# Design review: an antibody Fv against a heme-binding protein

The target is a heme-binding protein from unclassified Deltaproteobacteria, possibly a single domain of it: MVMKLDDARKIIDAGLAKAKEIGVNISIVVVNEEAHVISLSRMDGAGFLTPDIALGKAGAAAAFKRSSAEIQTAAENRQTFFSGISILAHGRFLAGMGGLPILKDKQILGAVGVSGAKPEQDQEIAQVGINAL

The starting Fv is: VH: DVQLQESGPSLVKPSQTLSLTCSVTGDTKKARRVSWIRKFPGNRLEYMGYVTRRGYNGYNPSLKSRISITRDTSKNQYYLDLNSVTTEDTATYYCANGLFDYWGQGTLVTVSA VL: DIVLTQSPATLSVTPGNSVSLSCRASQSVGTLLHWYQQKSHESPRLLIKYASKLESGIPSRFRGRGRGTRFRLSINSVETEDFGMYFCQQTSSMHITFGGGTKLEIK

Structure prediction before any mutation:
Amino acid sequence: MVMKLDDARKIIDAGLAKAKEIGVNISIVVVNEEAHVISLSRMDGAGFLTPDIALGKAGAAAAFKRSSAEIQTAAENRQTFFSGISILAHGRFLAGMGGLPILKDKQILGAVGVSGAKPEQDQEIAQVGINAL
Amino acid sequence: DVQLQESGPSLVKPSQTLSLTCSVTGDTKKARRVSWIRKFPGNRLEYMGYVTRRGYNGYNPSLKSRISITRDTSKNQYYLDLNSVTTEDTATYYCANGLFDYWGQGTLVTVSA
Amino acid sequence: DIVLTQSPATLSVTPGNSVSLSCRASQSVGTLLHWYQQKSHESPRLLIKYASKLESGIPSRFRGRGRGTRFRLSINSVETEDFGMYFCQQTSSMHITFGGGTKLEIK
């Protein structure tokens, strides 16, 4: 079972709608279980690093099958190790609020990542996106 | 606004499967993801898991061998099945939407011989 | 699991007075901490999301604050309809957990 483009676009459309409602400019990405991009959208005005940061958050969530916020606590305790993982993953691994795994029948299918707003807003946008599936 | 309502048996015997239904009415777009939560005697709340309309799901690790949460999108109904129940599964069961801002009224399920 | 510890377990107050309820997390949850009220024979009602954001329709006498591991819910000038159970909830982990609750009762 694989993450399909149509489902990825539902996540992204719902997340973009939430970002507009909040009044923030973000990037949002959906990746498959190997953290390869399925679809990415960058709002006009989102910062130039936001696509890369969103990808990193999605990659962390996909790799660990946990929210990237949950990984942040472990990363703060093992900073050198997690920085190394980000390098080895070619930047597709970054801890921090805004990344959520996509699961079905106990299998990881991919993840969503959001960057460009306050951490809590990134997290809320990601959650609204996944809830739209 | 959206309304959620739980239904199902109030009494289940040990070792059987507890099966509940959450019916969603009103603005169903606000409840595309439905979660199940239970409240034990003594007021302890436990998150059980969720399912979305397209069947994406996630379960509480302590329940994942016994729990199944499914849906019928044509009926806007979401289902909880909990296998092999014991008296420790006696609780009030709630369904809620993905943001937890809408909850059903809850249904008490007693597990007793 | 992220354990949420609420204190006190019971809080007795005369209507008109103000109270503060505590929730402590076993590890940082950032601001992914939410507050619910549950009156007798009712379902939980979301009061505050993301530590401090008041949910629509909730009276302004309710206020939340905190970040990381320490959170508080304050109720200014408690009204008779405020008595009941209060729960905190974290959504930082995919394994969502709730606190054990604080019972707010009339003194």

Binder residues carry H: or L: for the heavy or light chain, target residues have no prefix, and numbering is sequential along each chain. All structures and binding effects here are inferred by computation, not observed in experiments.

The site is largely helical. CDR-H2 meets D6, D7 and K10, the stretch from I102 to D105, and the hydrophobic L109 and L133. CDR-H1 and CDR-H3 lie along the helix bearing V128 and N131. The light chain covers S67, E70, M97, P101 and the acidic E120 and E124. Each step mutates the template, meaning the best design so far, and is compared with it.

## 1. H:Y56M and L:V29F

With H:Y56M and L:V29F, predicted binding is weaker, so neither is kept. In CDR-H2, H:Y56 hydrogen-bonds to D7 and rests against I102, L109 and L133. Methionine trades D7 and I102 for M1 and M3, the pose shifts, and H:T52 loses L133. L:F29 only grazes E124, so the missing tyrosine is the likelier cause.

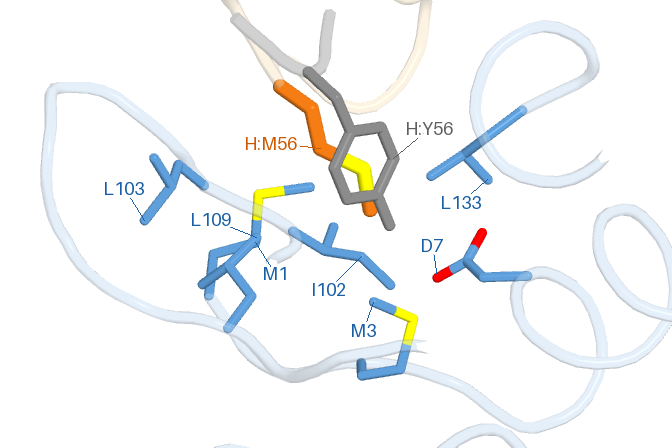
H:Y56M near D7, I102 and L133, with the old side chain gray, the new one orange and target residues blue. Dashes in these pictures mark polar contacts in a single prediction; only those that persist from model to model count as bonds in the text.

## 2. H:R54Y and L:T31H

The variant with H:R54Y and L:T31H is expected to be a far weaker binder and is dropped. In the template, H:R54 forms salt bridges with D6 and D7, while L:T31 in CDR-L1 hydrogen-bonds to E120. The variant cannot be placed reliably, so losing these acidic partners is only a plausible explanation.

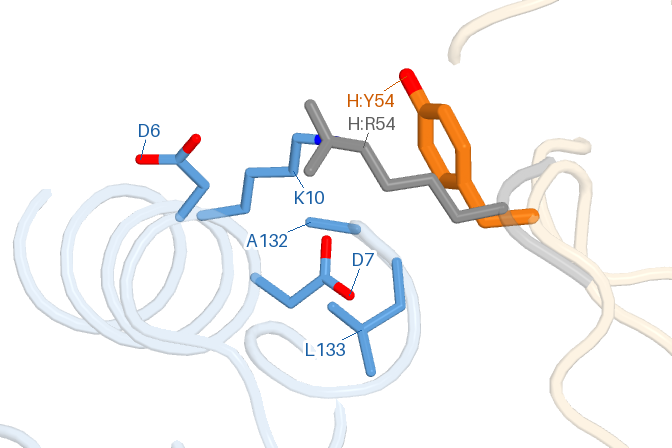
H:R54Y beside D6, D7, K10 and L133.

## 3. H:Y56V and H:G98A

H:Y56V with H:G98A is strongly disfavored by the calculation, and the template stands. Valine lacks the reach and hydroxyl of tyrosine, and alanine adds bulk where H:G98 in CDR-H3 skims N131. Either could matter, but there is no dependable model of this complex to consult.

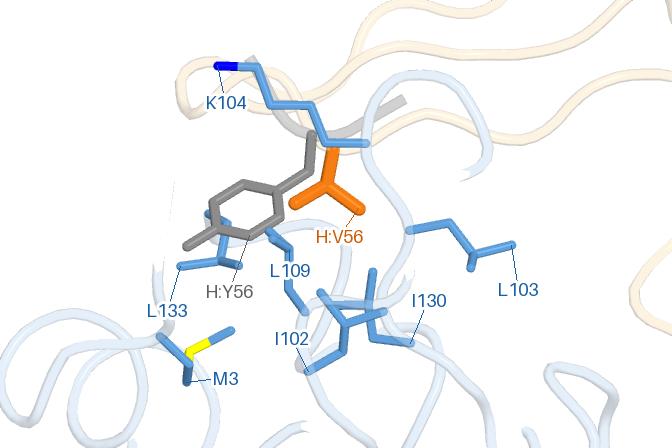
H:Y56V among I102, L109 and L133.

## 4. H:G55F

H:G55F is predicted to destabilize the complex greatly and is discarded. Phenylalanine turns a marginal contact with K104 into a fuller one, which does not explain the loss. CDR-H2 may need a backbone shape that glycine adopts most easily.

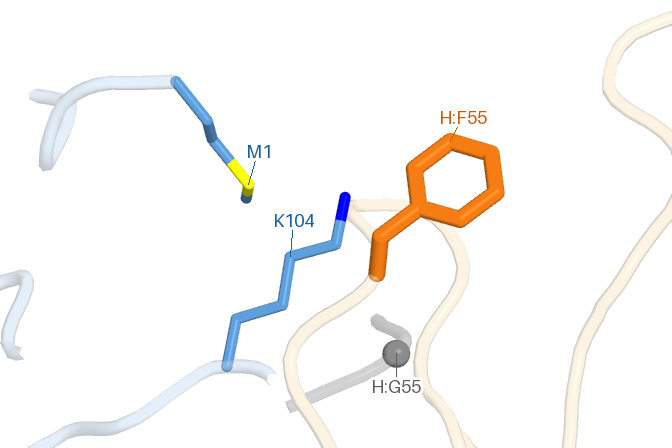
H:G55F with M1 and K104.

## 5. L:S92V

L:S92V gives stronger predicted binding and enters the template. This CDR-L3 residue keeps its backbone hydrogen bond to S67, and valine adds contact with A69 and E70. The gain probably comes from laying a small nonpolar side chain against the helix without sacrificing that bond.

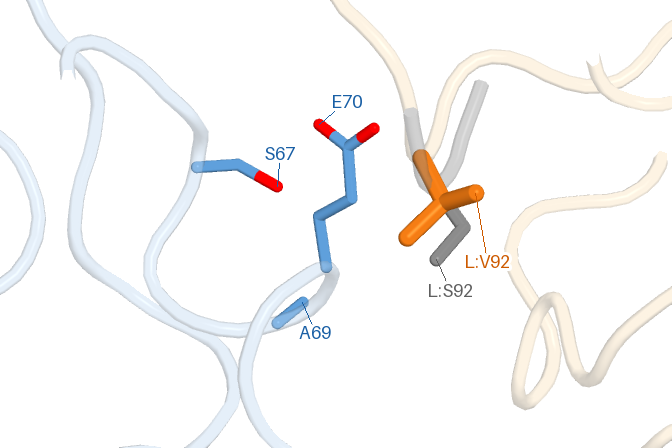
L:S92V next to S67, A69 and E70.

## 6. H:L99M and L:L32V

H:L99M and L:L32V leave predicted binding about the same and are not adopted. In CDR-H3, methionine retains the contact with V128 and also reaches Q127. In CDR-L1, valine meets M97 and Q123 as leucine does. Both may be neutral, or their effects may cancel.

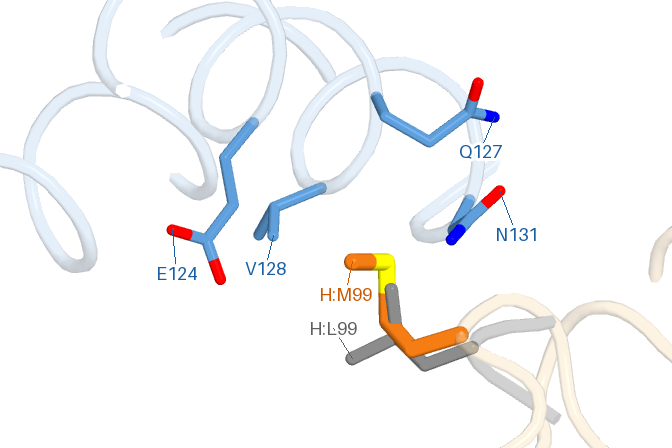
H:L99M along E124, Q127, V128 and N131.

## 7. H:R33A and H:L99F

Together, H:R33A and H:L99F are predicted to stabilize the complex, and both are carried forward. H:A33 in CDR-H1 still touches N131, while H:F99 extends from V128 to E124 and Q127. H:Y59 and H:K64 gain contacts with K106, although H:G98 loses a backbone hydrogen bond to N131. The ring may cover the helix better, or shedding the bulky arginine may help; the contributions cannot be separated.

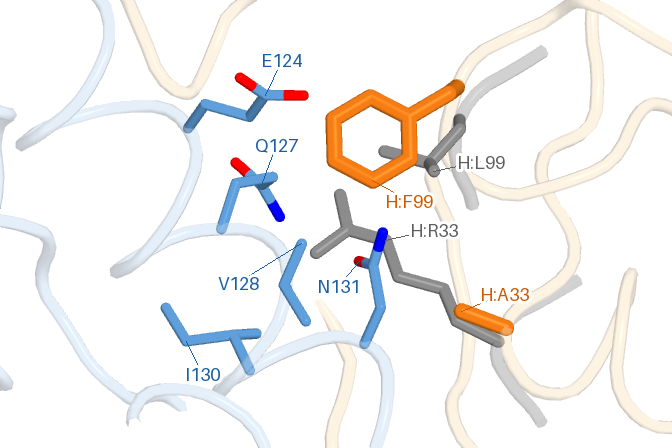
H:L99F and H:R33A with E124, Q127, V128 and N131.

## 8. H:Y56P and L:S93N

The calculation disfavors H:Y56P with L:S93N, so the template is unchanged. Proline stays against I102 and L133 but loses the hydrogen bond to D7, and neighboring CDR-H2 bonds to the L133 backbone disappear, suggesting a distorted loop. L:N93 touches E70 without the hydrogen bond that serine makes. Either loss could contribute.

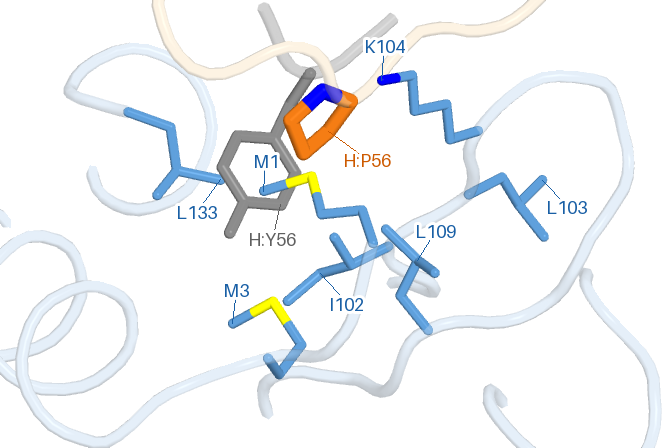
H:Y56P near M1, I102 and L133.

## 9. L:E55Q

L:E55Q makes little difference to predicted binding and is left out. Neither side chain at this CDR-L2 position has a lasting contact with the target, which probably explains why removing the charge matters so little.

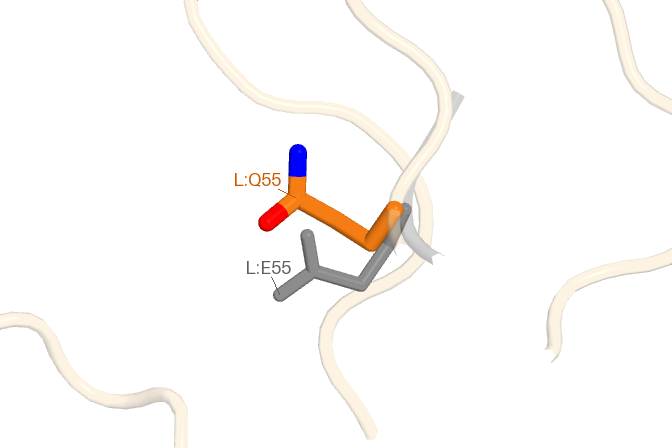
L:E55Q, with no target residue close enough to draw.

## 10. H:F99Y

The H:F99Y variant is expected to bind about as well as the template, which keeps phenylalanine. Tyrosine holds on to V128 but exchanges E124 and Q127 for N131. Either ring appears acceptable, so the particular contacts with E124 and Q127 seem replaceable.

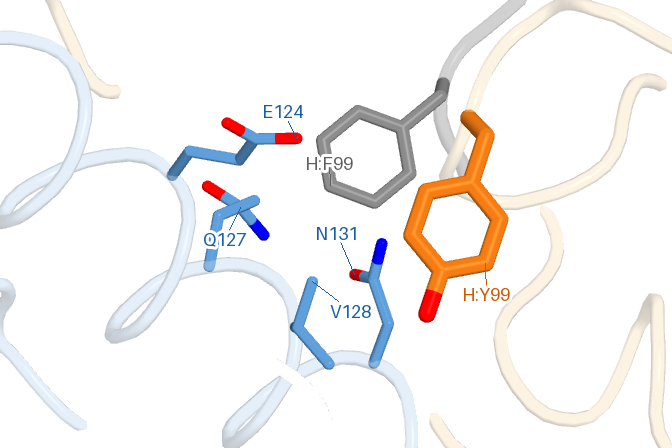
H:F99Y beside E124, Q127, V128 and N131.

## 11. H:R32E

H:R32E is roughly neutral in the calculation and is not retained. It removes a positive CDR-H1 charge near K10, but the glutamate only brushes N131 and A132. Light-chain hydrogen bonds to Q123 and E124 also disappear, perhaps offsetting any relief from repulsion.

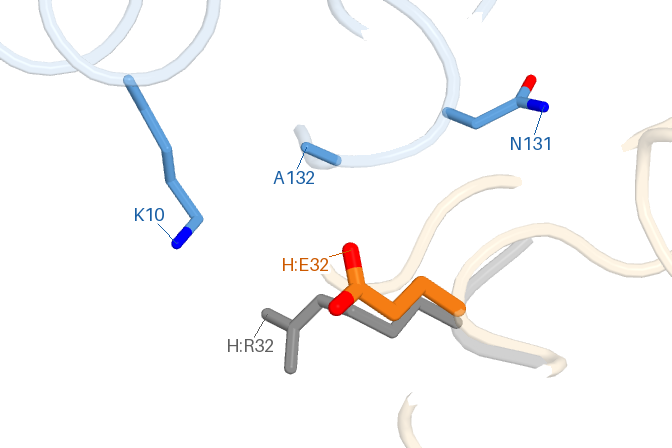
H:R32E with K10, N131 and A132.

## 12. H:Y56R

Predicted binding is far weaker with H:Y56R, and tyrosine stays. Arginine hydrogen-bonds to the backbones of L103 and I130 but gives up D7, I102 and K104. The pose shifts, and H:R53 loses its backbone bond to L133. A charged group seems poorly suited to this largely hydrophobic patch.

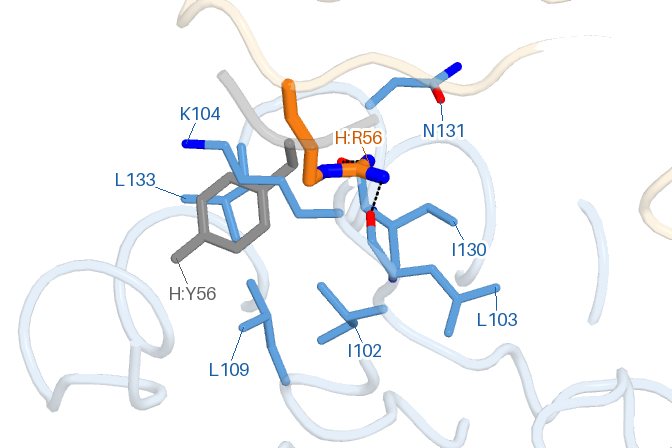
H:Y56R among I102, L103, I130 and L133.

## 13. H:Y56W and H:F99I

H:Y56W plus H:F99I is predicted to destabilize the complex severely and is rejected. Tryptophan touches more of the target, including M3 and L103, but makes no hydrogen bond to D7. Isoleucine loses E124, Q127 and V128 and scarcely reaches N131. Either mutation may be responsible, and the broader contact at H:56 does not compensate.

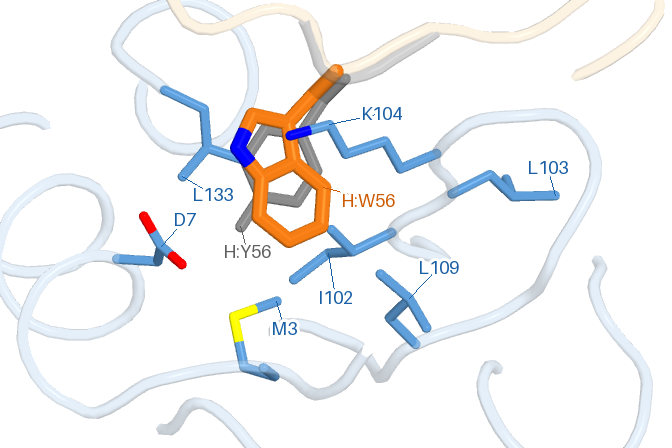
H:Y56W with M3, D7, I102, L103 and L133.

## 14. L:S93V

L:S93V is expected to yield a weaker binder, so serine remains. Valine still lies against E70 but has no hydroxyl to bond with it. This single mutation suggests that the hydrogen bond matters, consistent with its loss to asparagine in step 8.

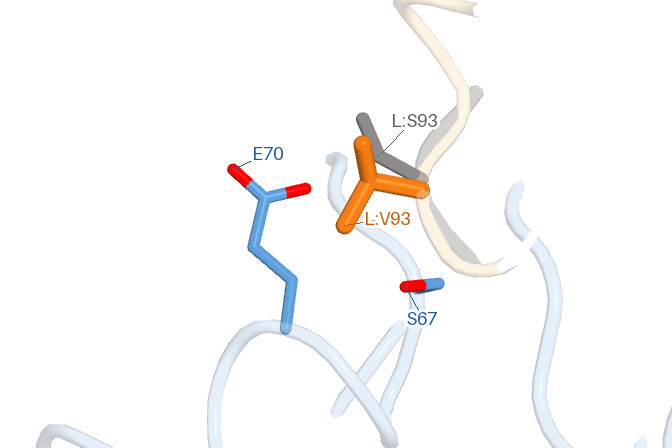
L:S93V next to S67 and E70.

## 15. L:G30L and L:M94I

L:G30L with L:M94I is favored by the calculation, and both join the template. Where glycine in CDR-L1 hardly reaches M97, leucine nestles against A69, Q72, T73 and M97. L:I94 in CDR-L3 keeps P101 but releases L100, and the framework residue L:K49 gains a salt bridge with E124. The surface newly covered by leucine is a likely source of the gain, though neither mutation is tested alone.

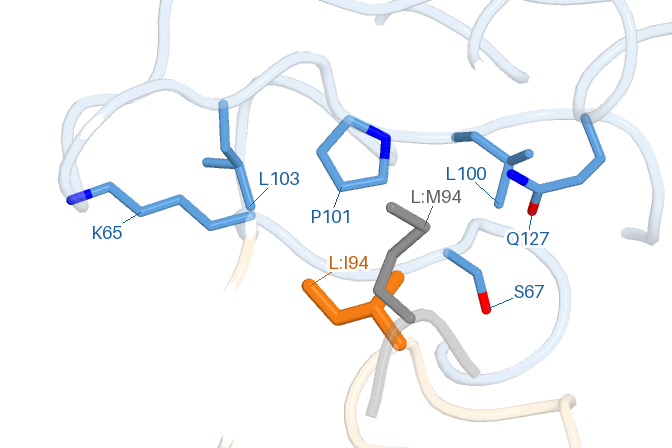
L:M94I near S67, L100, P101 and L103.

## 16. H:R53V and L:Y50K

With H:R53V and L:Y50K, predicted binding is weaker, and the pair is set aside. H:V53 preserves the backbone bond to L133. In CDR-L2, L:K50 still touches E120 and forms a salt bridge with E124, but L:K49 loses its own, and H:N57 loses a hydrogen bond to D105. The new lysine may merely displace its neighbor at the cost of an aromatic contact, although valine could also contribute.

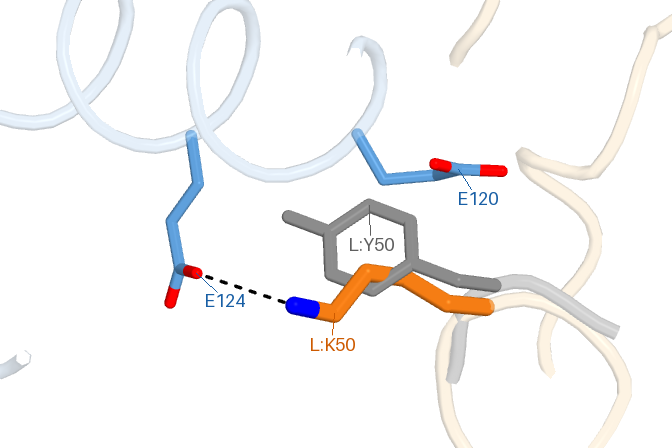
L:Y50K with E120 and E124.

## 17. H:N57I and L:L30F

H:N57I and L:L30F together are predicted to destabilize the complex, and neither is kept. H:N57 hydrogen-bonds to the L103 backbone and to both the backbone and side chain of D105, whereas isoleucine makes only glancing contact there. L:F30 retains A69, Q72 and M97 but loses T73, and the L:K49 salt bridge disappears. The lost asparagine network is a plausible cause, though it is not isolated.

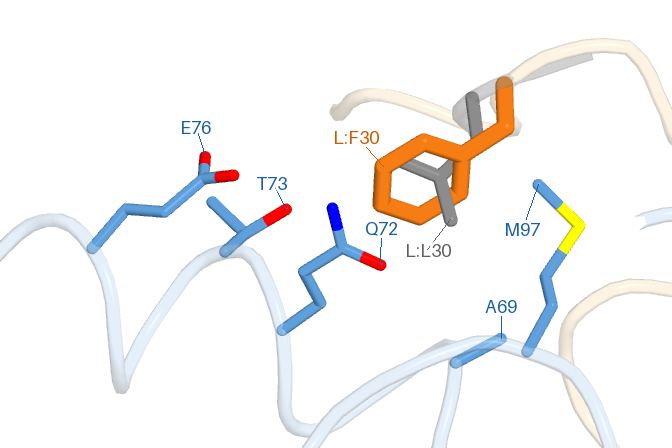
L:L30F beside A69, Q72, T73 and M97.

## The resulting design

The best design is the template from step 15, which carries H:R33A, H:L99F, L:G30L, L:S92V and L:M94I. It is expected to be a far stronger binder than the starting Fv, and its interface is modelled with confidence.

Its sequence is: VH: DVQLQESGPSLVKPSQTLSLTCSVTGDTKKARAVSWIRKFPGNRLEYMGYVTRRGYNGYNPSLKSRISITRDTSKNQYYLDLNSVTTEDTATYYCANGFFDYWGQGTLVTVSA VL: DIVLTQSPATLSVTPGNSVSLSCRASQSVLTLLHWYQQKSHESPRLLIKYASKLESGIPSRFRGRGRGTRFRLSINSVETEDFGMYFCQQTVSIHITFGGGTKLEIK

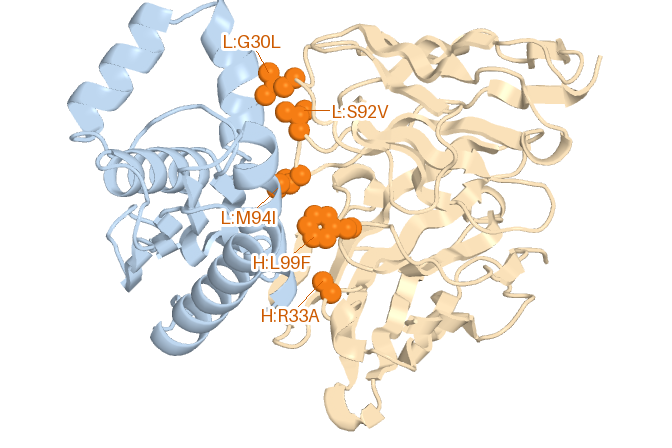
The whole final complex, with the target pale blue, the binder pale orange and side chains that differ from the start as orange spheres.

## What this target wants from a binder

The predictions favor keeping CDR-H2 intact: arginine at H:54 for D6 and D7, glycine at H:55, tyrosine at H:56 to combine hydrophobic contact with a bond to D7, and asparagine at H:57 for L103 and D105. Single mutations support H:G55 and H:Y56, while the evidence for the others comes from pairs.

On the helices, they favor added nonpolar contact: valine at L:92 against A69 and E70, leucine at L:30 by T73 and M97 (tested with L:I94), and an aromatic ring at H:99 over V128 (tested with H:A33). They also favor serine at L:93 for its hydrogen bond to E70.

They argue against bulk at H:55, replacing H:Y56, and exchanging hydrogen-bonding side chains for nonpolar ones. Charge matching offers no predicted gain in the cases tried, whether opposite K10 or through an extra lysine near E124.